A lysine on a helix of the target, a PABC domain-containing protein from Bilateria, is the most distinctive residue of this site: the starting nanobody meets it with a salt bridge and backbone hydrogen bonds. All structures and outcomes here are computed, and none comes from a measurement.

Target sequence: GRTVGGMVPAPVIEPAVHIKGQEPLTPSMLAAAPLLEQKQLLGERLYPLIQALHPNLAGKITGMLLEIDNSELLHMLESPESLHAKVEEAVAVLQAHQAKETSPKK

Starting nanobody: QVQLQESGGGLVQAGGSLRLSCAASGNPLSEYENGWYRQAPGKEREFVAGIVHGVTFYADSVKGRFTISRDNAKNTVYLQMNSLKPEDTAVYYCAAEDLYKITDYWGQGTQVTVSS

Folding the sequences together gives this model.
């Protein structure tokens, strides 16, 4: 389920997206957390998946994806196809910016 | 624009701790994604830790030992490094990264040397 933050944690745990080495994230856990905490829960689970695809861009890609609505992010954690599509969109954006920028020396 | 200056590096024995600081002048660091990177001699620069939208991330090799944090009032990002190993020896760089641009701001680096 979705939340706007500030909700009391629910005792019932839905089946969770499982990421190796991390606690499963359930929809109930996400809905109970404040909005900022929701982004941390989602981001820490998204990051290793994105890092596996693009090790050198993982931070930027994760940051771009975290702007997506949290319910959609939870779906992406459950659907590799959806996640990969969004990752490739983010990569394309970064590559387009690099092609247009001159990299000034500091 | 932002200018970055790292400090806190030095020589430390294995198992020891260091805290790196990255002081920023100009724009607030909170307007950027913030990161720490390191480069050992003869190797490519590698990601160490980052803050993106208030969310923290770590390279596998440093998870559980290093902690990134930011103090917005001091416009400073920190890297607390515990349980240091010789393989952590590198020049550590602080970065302020614009999420949608390739143009990044970098410090000049601080040397960390971990000896047995």
């Amino acid at each position: 389920g979705r939340t706007v933050g500030g909700m009391v944690p629910a005792p019932v745990i839905e089946p969770a997206v499982h990421i190796k080495g991390q606690e499963p994230l359930t929809p109930s856990m996400l809905a109970a957390a404040p909005l900022l905490e929701q982004k941390q829960l989602l981001g820490e689970r998204l990051y290793p998946l994105i890092q596996a695809l693009h090790p050198n861009l993982a931070g930027k890609i994760t940051g771009m994806l975290l702007e997506i609505d949290n319910s959609e992010l939870l779906h992406m954690l459950e659907s590799p196809e959806s996640l990969h599509a969004k990752v490739e969109e983010a990569v394309a954006v970064l590559q387009a910016h690099q092609a247009k920028e001159t990299s000034p020396k500091k | 624009q932002v200018q970055l200056q790292e400090s806190g590096g030095g020589l430390v024995q294995a198992g020891g701790s260091l805290r790196l600081s990255c002081a920023a002048s100009g724009n607030p660091l909170s307007e950027y994604e913030n990161g720490w990177y390191r480069q050992a001699p003869g190797k490519e620069r590698e990601f160490v830790a980052g803050i993106v939208h208030g969310v923290t991330f770590y390279a596998d090799s440093v998870k559980g030992r290093f902690t990134i944090s930011r103090d917005n009032a001091k416009n400073t990002v920190y890297l607390q490094m515990n349980s240091l190993k010789p393989e952590d020896t590198a020049v550590y760089y602080c970065a302020a990264e614009d999420l949608y641009k390739i143009t990044d701001y970098w410090g000049q680096g601080t040397q960390v040397t971990v000896s047995s």

Numbering runs sequentially along each chain, not by an antibody scheme. The lysine is target K60, held by the binder's CDR3 loop, while CDR2 lies across the target from K39 to E67. Substitutions are always in the binder, and each design is compared with the baseline, the best design so far.

## Design 1: positions 55 and 57

V55F+F57Y ranks far better than the start. In CDR2, V55 touched target K39, Q40 and L66; the larger F55 covers Q40, G43, E44, Y47, T62 and L66. Y57 stays against target Y47 and gains G59, ceding G43, T62 and L66 to F55. Glycine leaves room on a helix surface, so G43 plausibly suits a flat ring. Neither substitution is tested alone, and both enter the baseline.

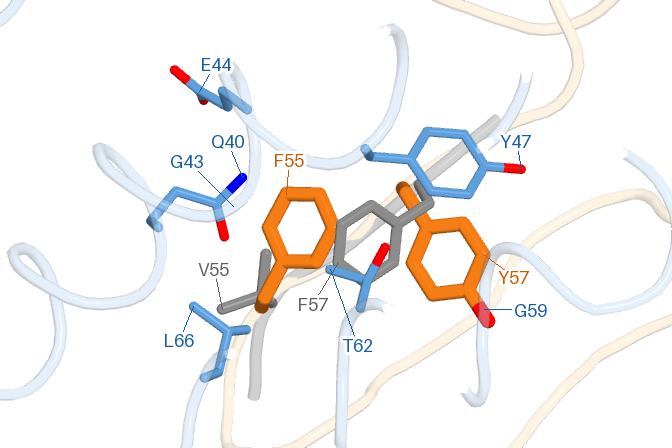
V55F+F57Y near target Q40, G43, Y47 and L66, with old side chains gray, new ones orange and target residues blue. Throughout, dashed lines are the polar contacts of just the one model drawn; only those that persist from model to model count as bonds in the text.

## Design 2: positions 53 and 55

H53Y+F55L is predicted to weaken binding greatly, and no reliable complex emerges. H53 had hydrogen-bonded to target E67 and the G63 backbone. Tyrosine may be too long for that spot, and leucine lacks the broad face of F55, but their effects cannot be separated.

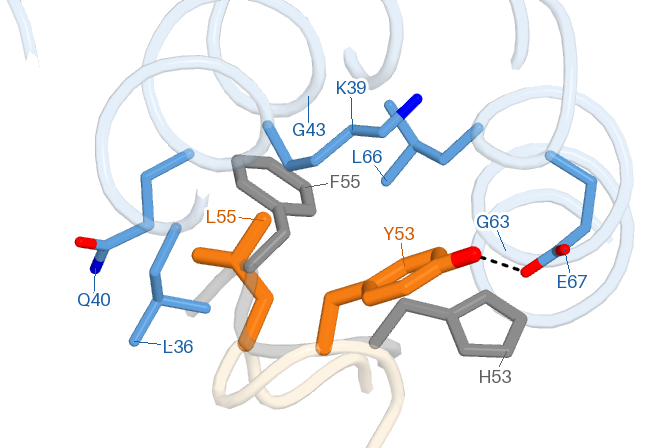
H53Y+F55L with target Q40, G43, G63 and E67.

## Design 3: positions 99 and 102

With L99I+I102L, computed binding goes up. In CDR3, I99 keeps leucine's contacts with target K60 and G63 and adds M64. L102 keeps target Q98 and adds L94. Only the branching changes, which seems to improve the fit against these hydrophobic side chains. The pair is carried forward.

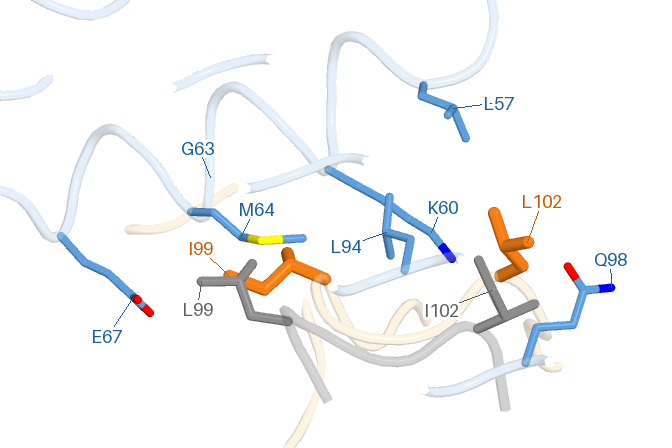
L99I+I102L with target K60, G63, M64, L94 and Q98.

## Design 4: positions 54 and 57

G54D+Y57E ranks far worse, leaving the binder without a dependable placement. G54 only grazed target L36 and Q40, while Y57 rested against Y47 and G59. Carboxylates are costly to bury and probably suit these uncharged surfaces poorly.

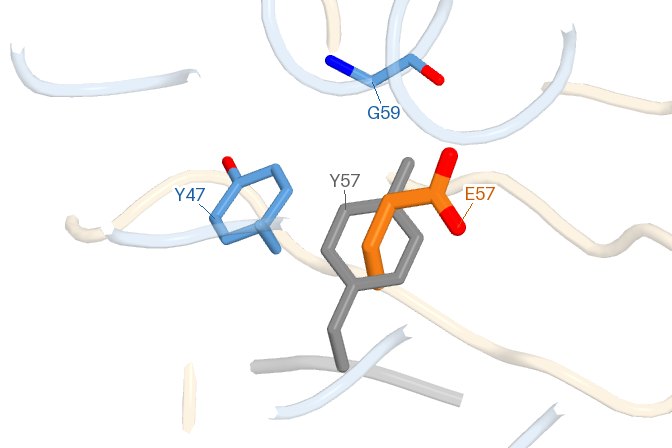
Y57E with target Y47 and G59.

## Design 5: positions 98 and 104

D98L+D104G leaves predicted binding about the same. L98 retains the backbone hydrogen bond to target K60, which needs no particular side chain. G104 gives up the salt bridge to K60, but binder E33 forms one instead, perhaps compensating. The baseline stays as it is.

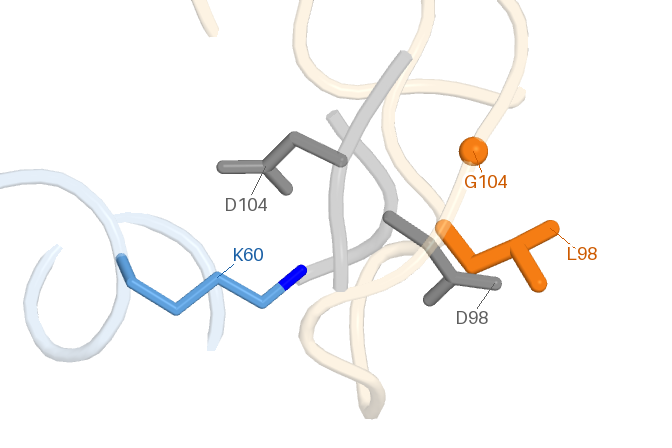
D98L+D104G with target K60.

## Design 6: position 52

V52H is expected to reduce affinity. Like valine, H52 touches target G63, and it adds a hydrogen bond to E67. However, the binder moves, H53 loses target G63 and F55 loses Q40. The larger side chain apparently costs its neighbors more than the new bond returns.

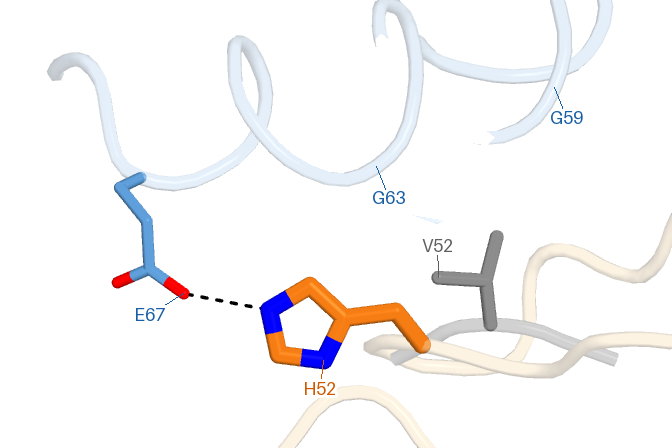
V52H with target G59, G63 and E67.

## Design 7: positions 100 and 101

Predicted binding is much weaker with Y100D+K101L. Y100 lay against target M64 and V93 and hydrogen-bonded to E67; K101 lay along H97 and bonded to K60 through its backbone. Neither replacement holds a lasting contact, and the binder repositions. Aspartate offers little to a hydrophobic patch and may be repelled by target E67.

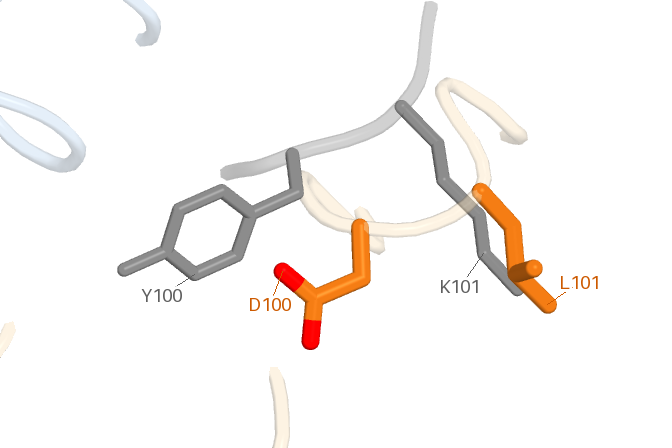
Y100D+K101L, with the old binder laid onto the new pose and no target residue close enough to draw.

## Design 8: positions 99 and 102

For I99W+L102V, computed binding goes down sharply. W99 keeps target M64 but loses K60 and G63, while V102 trades L94 and Q98 for target H97 and K100. Binder H53 also leaves G63. Tryptophan may be too bulky to sit close to the helix, and valine too short to reach L94.

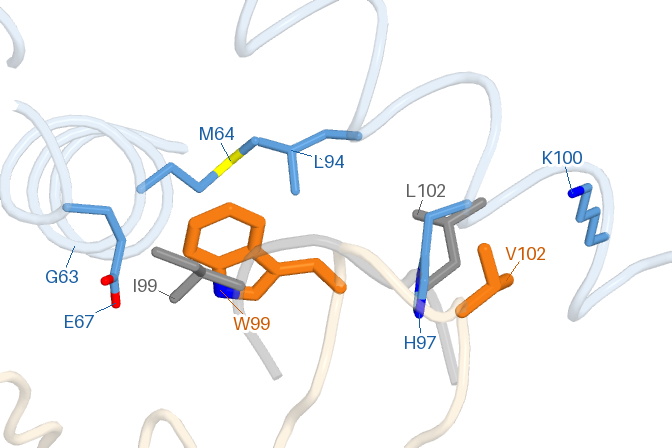
I99W+L102V, with the old binder laid onto the new pose, near target G63, M64, L94, H97 and K100.

## Design 9: positions 57 and 104

Y57K+D104E ranks far worse and yields no trustworthy model of the complex. Lysine removes the ring that met target Y47 and G59, whereas glutamate preserves the charge that paired with K60. Since design 5 tolerates losing D104, Y57K is the likelier cause, though it is not isolated.

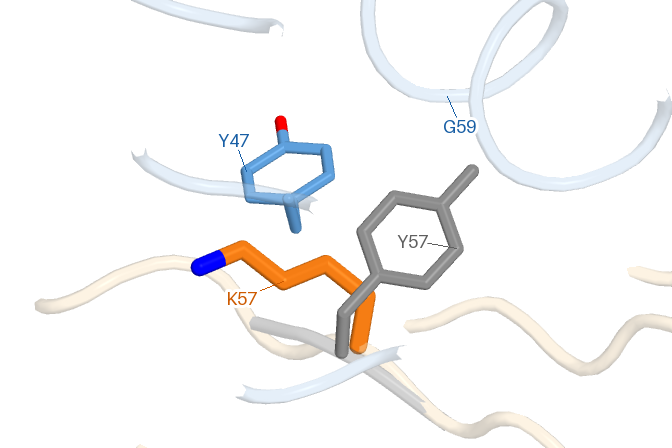
Y57K with target Y47 and G59.

## Design 10: position 101

K101G is predicted to weaken binding substantially. The backbone hydrogen bond to target K60 and the contact with H97 give way to glancing contact with K60 and L94. Binder I99 also loses K60 and G63, and L102 loses L94. Glycine's flexibility may loosen the whole loop.

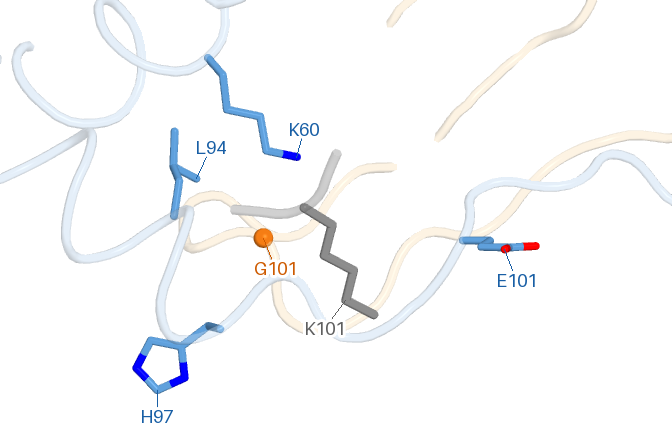
K101G with target K60, L94, H97 and E101.

## Design 11: position 97

E97D is expected to reduce affinity greatly. Both residues merely brush target K60, so direct contact does not explain the result. Yet binder I99 no longer rests against K60 and G63, and L102 leaves L94, suggesting that the longer glutamate supports the shape of CDR3.

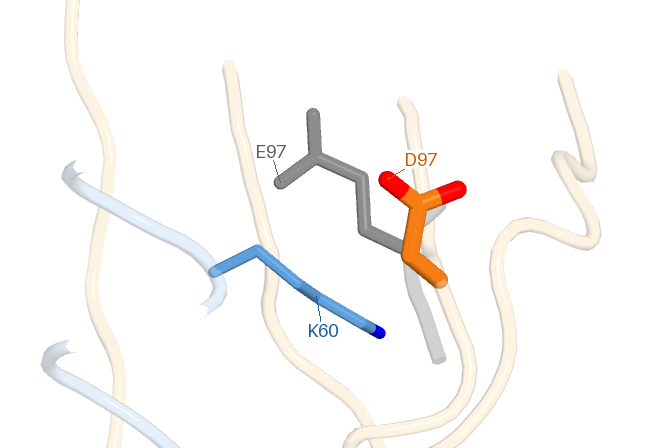
E97D with target K60.

## Design 12: positions 57 and 100

Predicted binding is far weaker for Y57A+Y100F. A57 still touches target Y47 but loses G59. F100 touches target E67 but, lacking a hydroxyl, cannot hydrogen-bond to it, and it leaves M64 and V93 as the binder moves. Either the missing ring or the missing hydroxyl could be responsible.

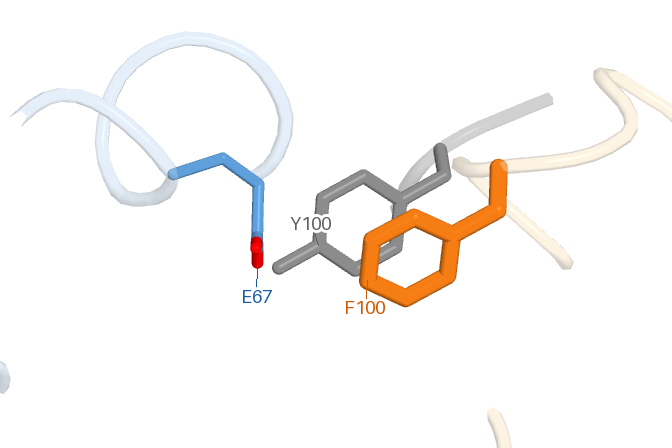
Y100F with target E67, the old binder laid onto the new pose.

## Design 13: positions 99 and 100

I99M+Y100R ranks far worse. M99 retains only target M64, and R100 finds no stable partner, even though arginine could in principle pair with target E67. The binder settles differently, with H53 losing G63 and E67. These flexible chains probably fit less snugly than isoleucine and tyrosine.

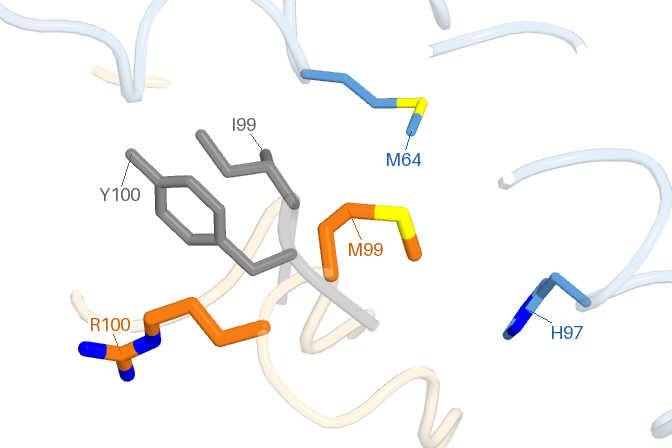
I99M+Y100R with target M64 and H97, the old binder laid onto the new pose.

## Design 14: positions 55 and 56

Computed binding goes down steeply with F55L+T56P. Of the broad patch under F55, leucine keeps only target Q40. P56 loses threonine's backbone hydrogen bond to Q40; proline has no amide hydrogen and restricts the backbone. The binder is displaced, and H53 loses its hydrogen bonds.

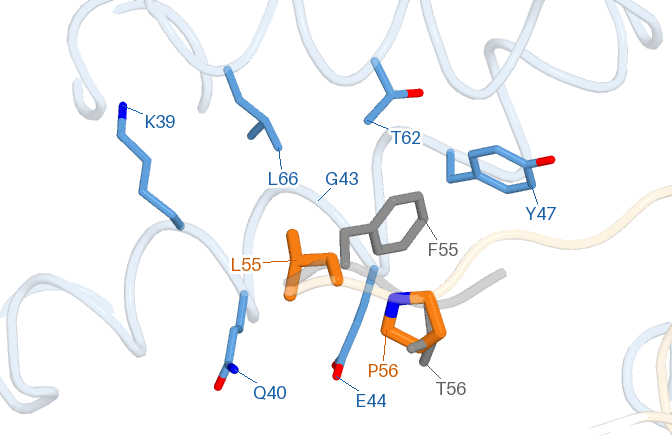
F55L+T56P with target Q40, G43, E44, Y47, T62 and L66.

## Design 15: positions 55 and 56

F55L+T56V is also predicted to weaken binding greatly, with no convincing complex. Valine resembles threonine in shape and could keep the backbone bond to target Q40. Suspicion therefore falls on F55L, shared with designs 2 and 14, although it never appears alone.

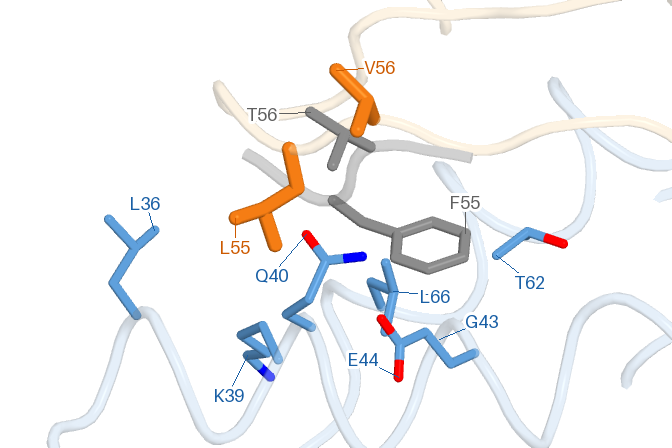
F55L+T56V with target Q40, G43, E44, T62 and L66.

## Design 16: position 54

G54T is expected to enhance affinity. Threonine skims target L36 and Q40, as glycine did, and also K39, while binder H53 loses its hydrogen bond to E67. These contacts do not explain the gain; threonine may stiffen CDR2. The substitution joins the baseline.

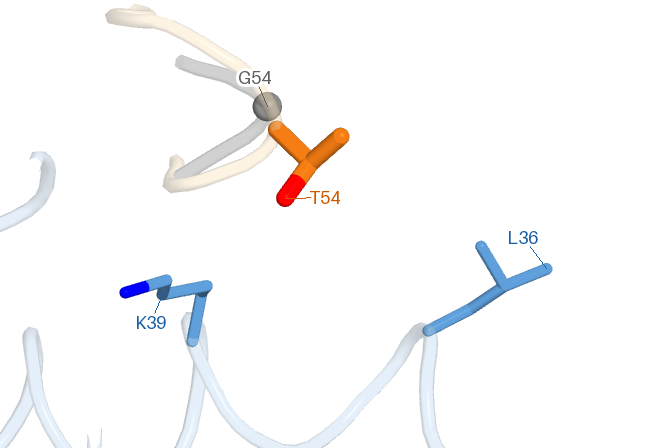
G54T with target L36 and K39.

## The resulting nanobody

Design 16 is the best overall, carrying G54T+V55F+F57Y+L99I+I102L. It ranks far better than the start, and its interface is predicted with confidence.

Final sequence: QVQLQESGGGLVQAGGSLRLSCAASGNPLSEYENGWYRQAPGKEREFVAGIVHTFTYYADSVKGRFTISRDNAKNTVYLQMNSLKPEDTAVYYCAAEDIYKLTDYWGQGTQVTVSS

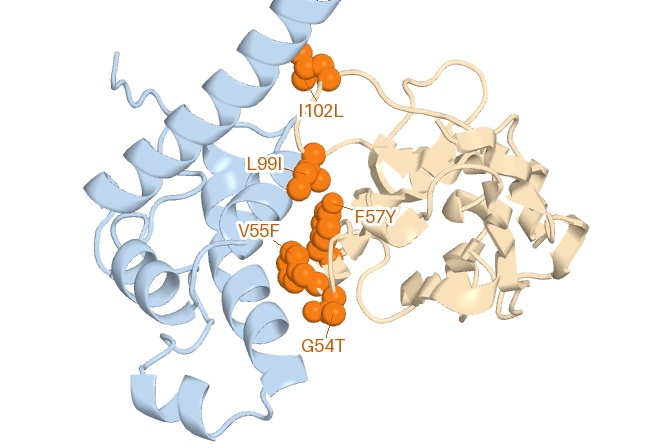
The final complex, with the target pale blue, the binder pale orange and side chains that differ from the start as orange spheres.

## What the target wants

In CDR2, the predictions favor aromatic rings: F55 over target G43, T62 and L66, and Y57 against Y47 and G59. They also favor compact V52 and H53 at target G63, threonine at 54, and a backbone at 56 that can bond to target Q40.

In CDR3, they favor medium-sized, branched hydrophobic residues, with I99 at target M64 and L102 at L94. Y100 supplies both a ring for target M64 and V93 and a hydroxyl for E67. Binder E97 and K101 appear to keep the loop seated around target K60, whereas the side chains at 98 and 104 seem more replaceable.

The predictions disfavor histidine at 52, aspartate at 97 and glycine at 101. Paired substitutions also argue, less directly, against leucine at 55, tryptophan at 99, and small or charged replacements for the tyrosines at 57 and 100.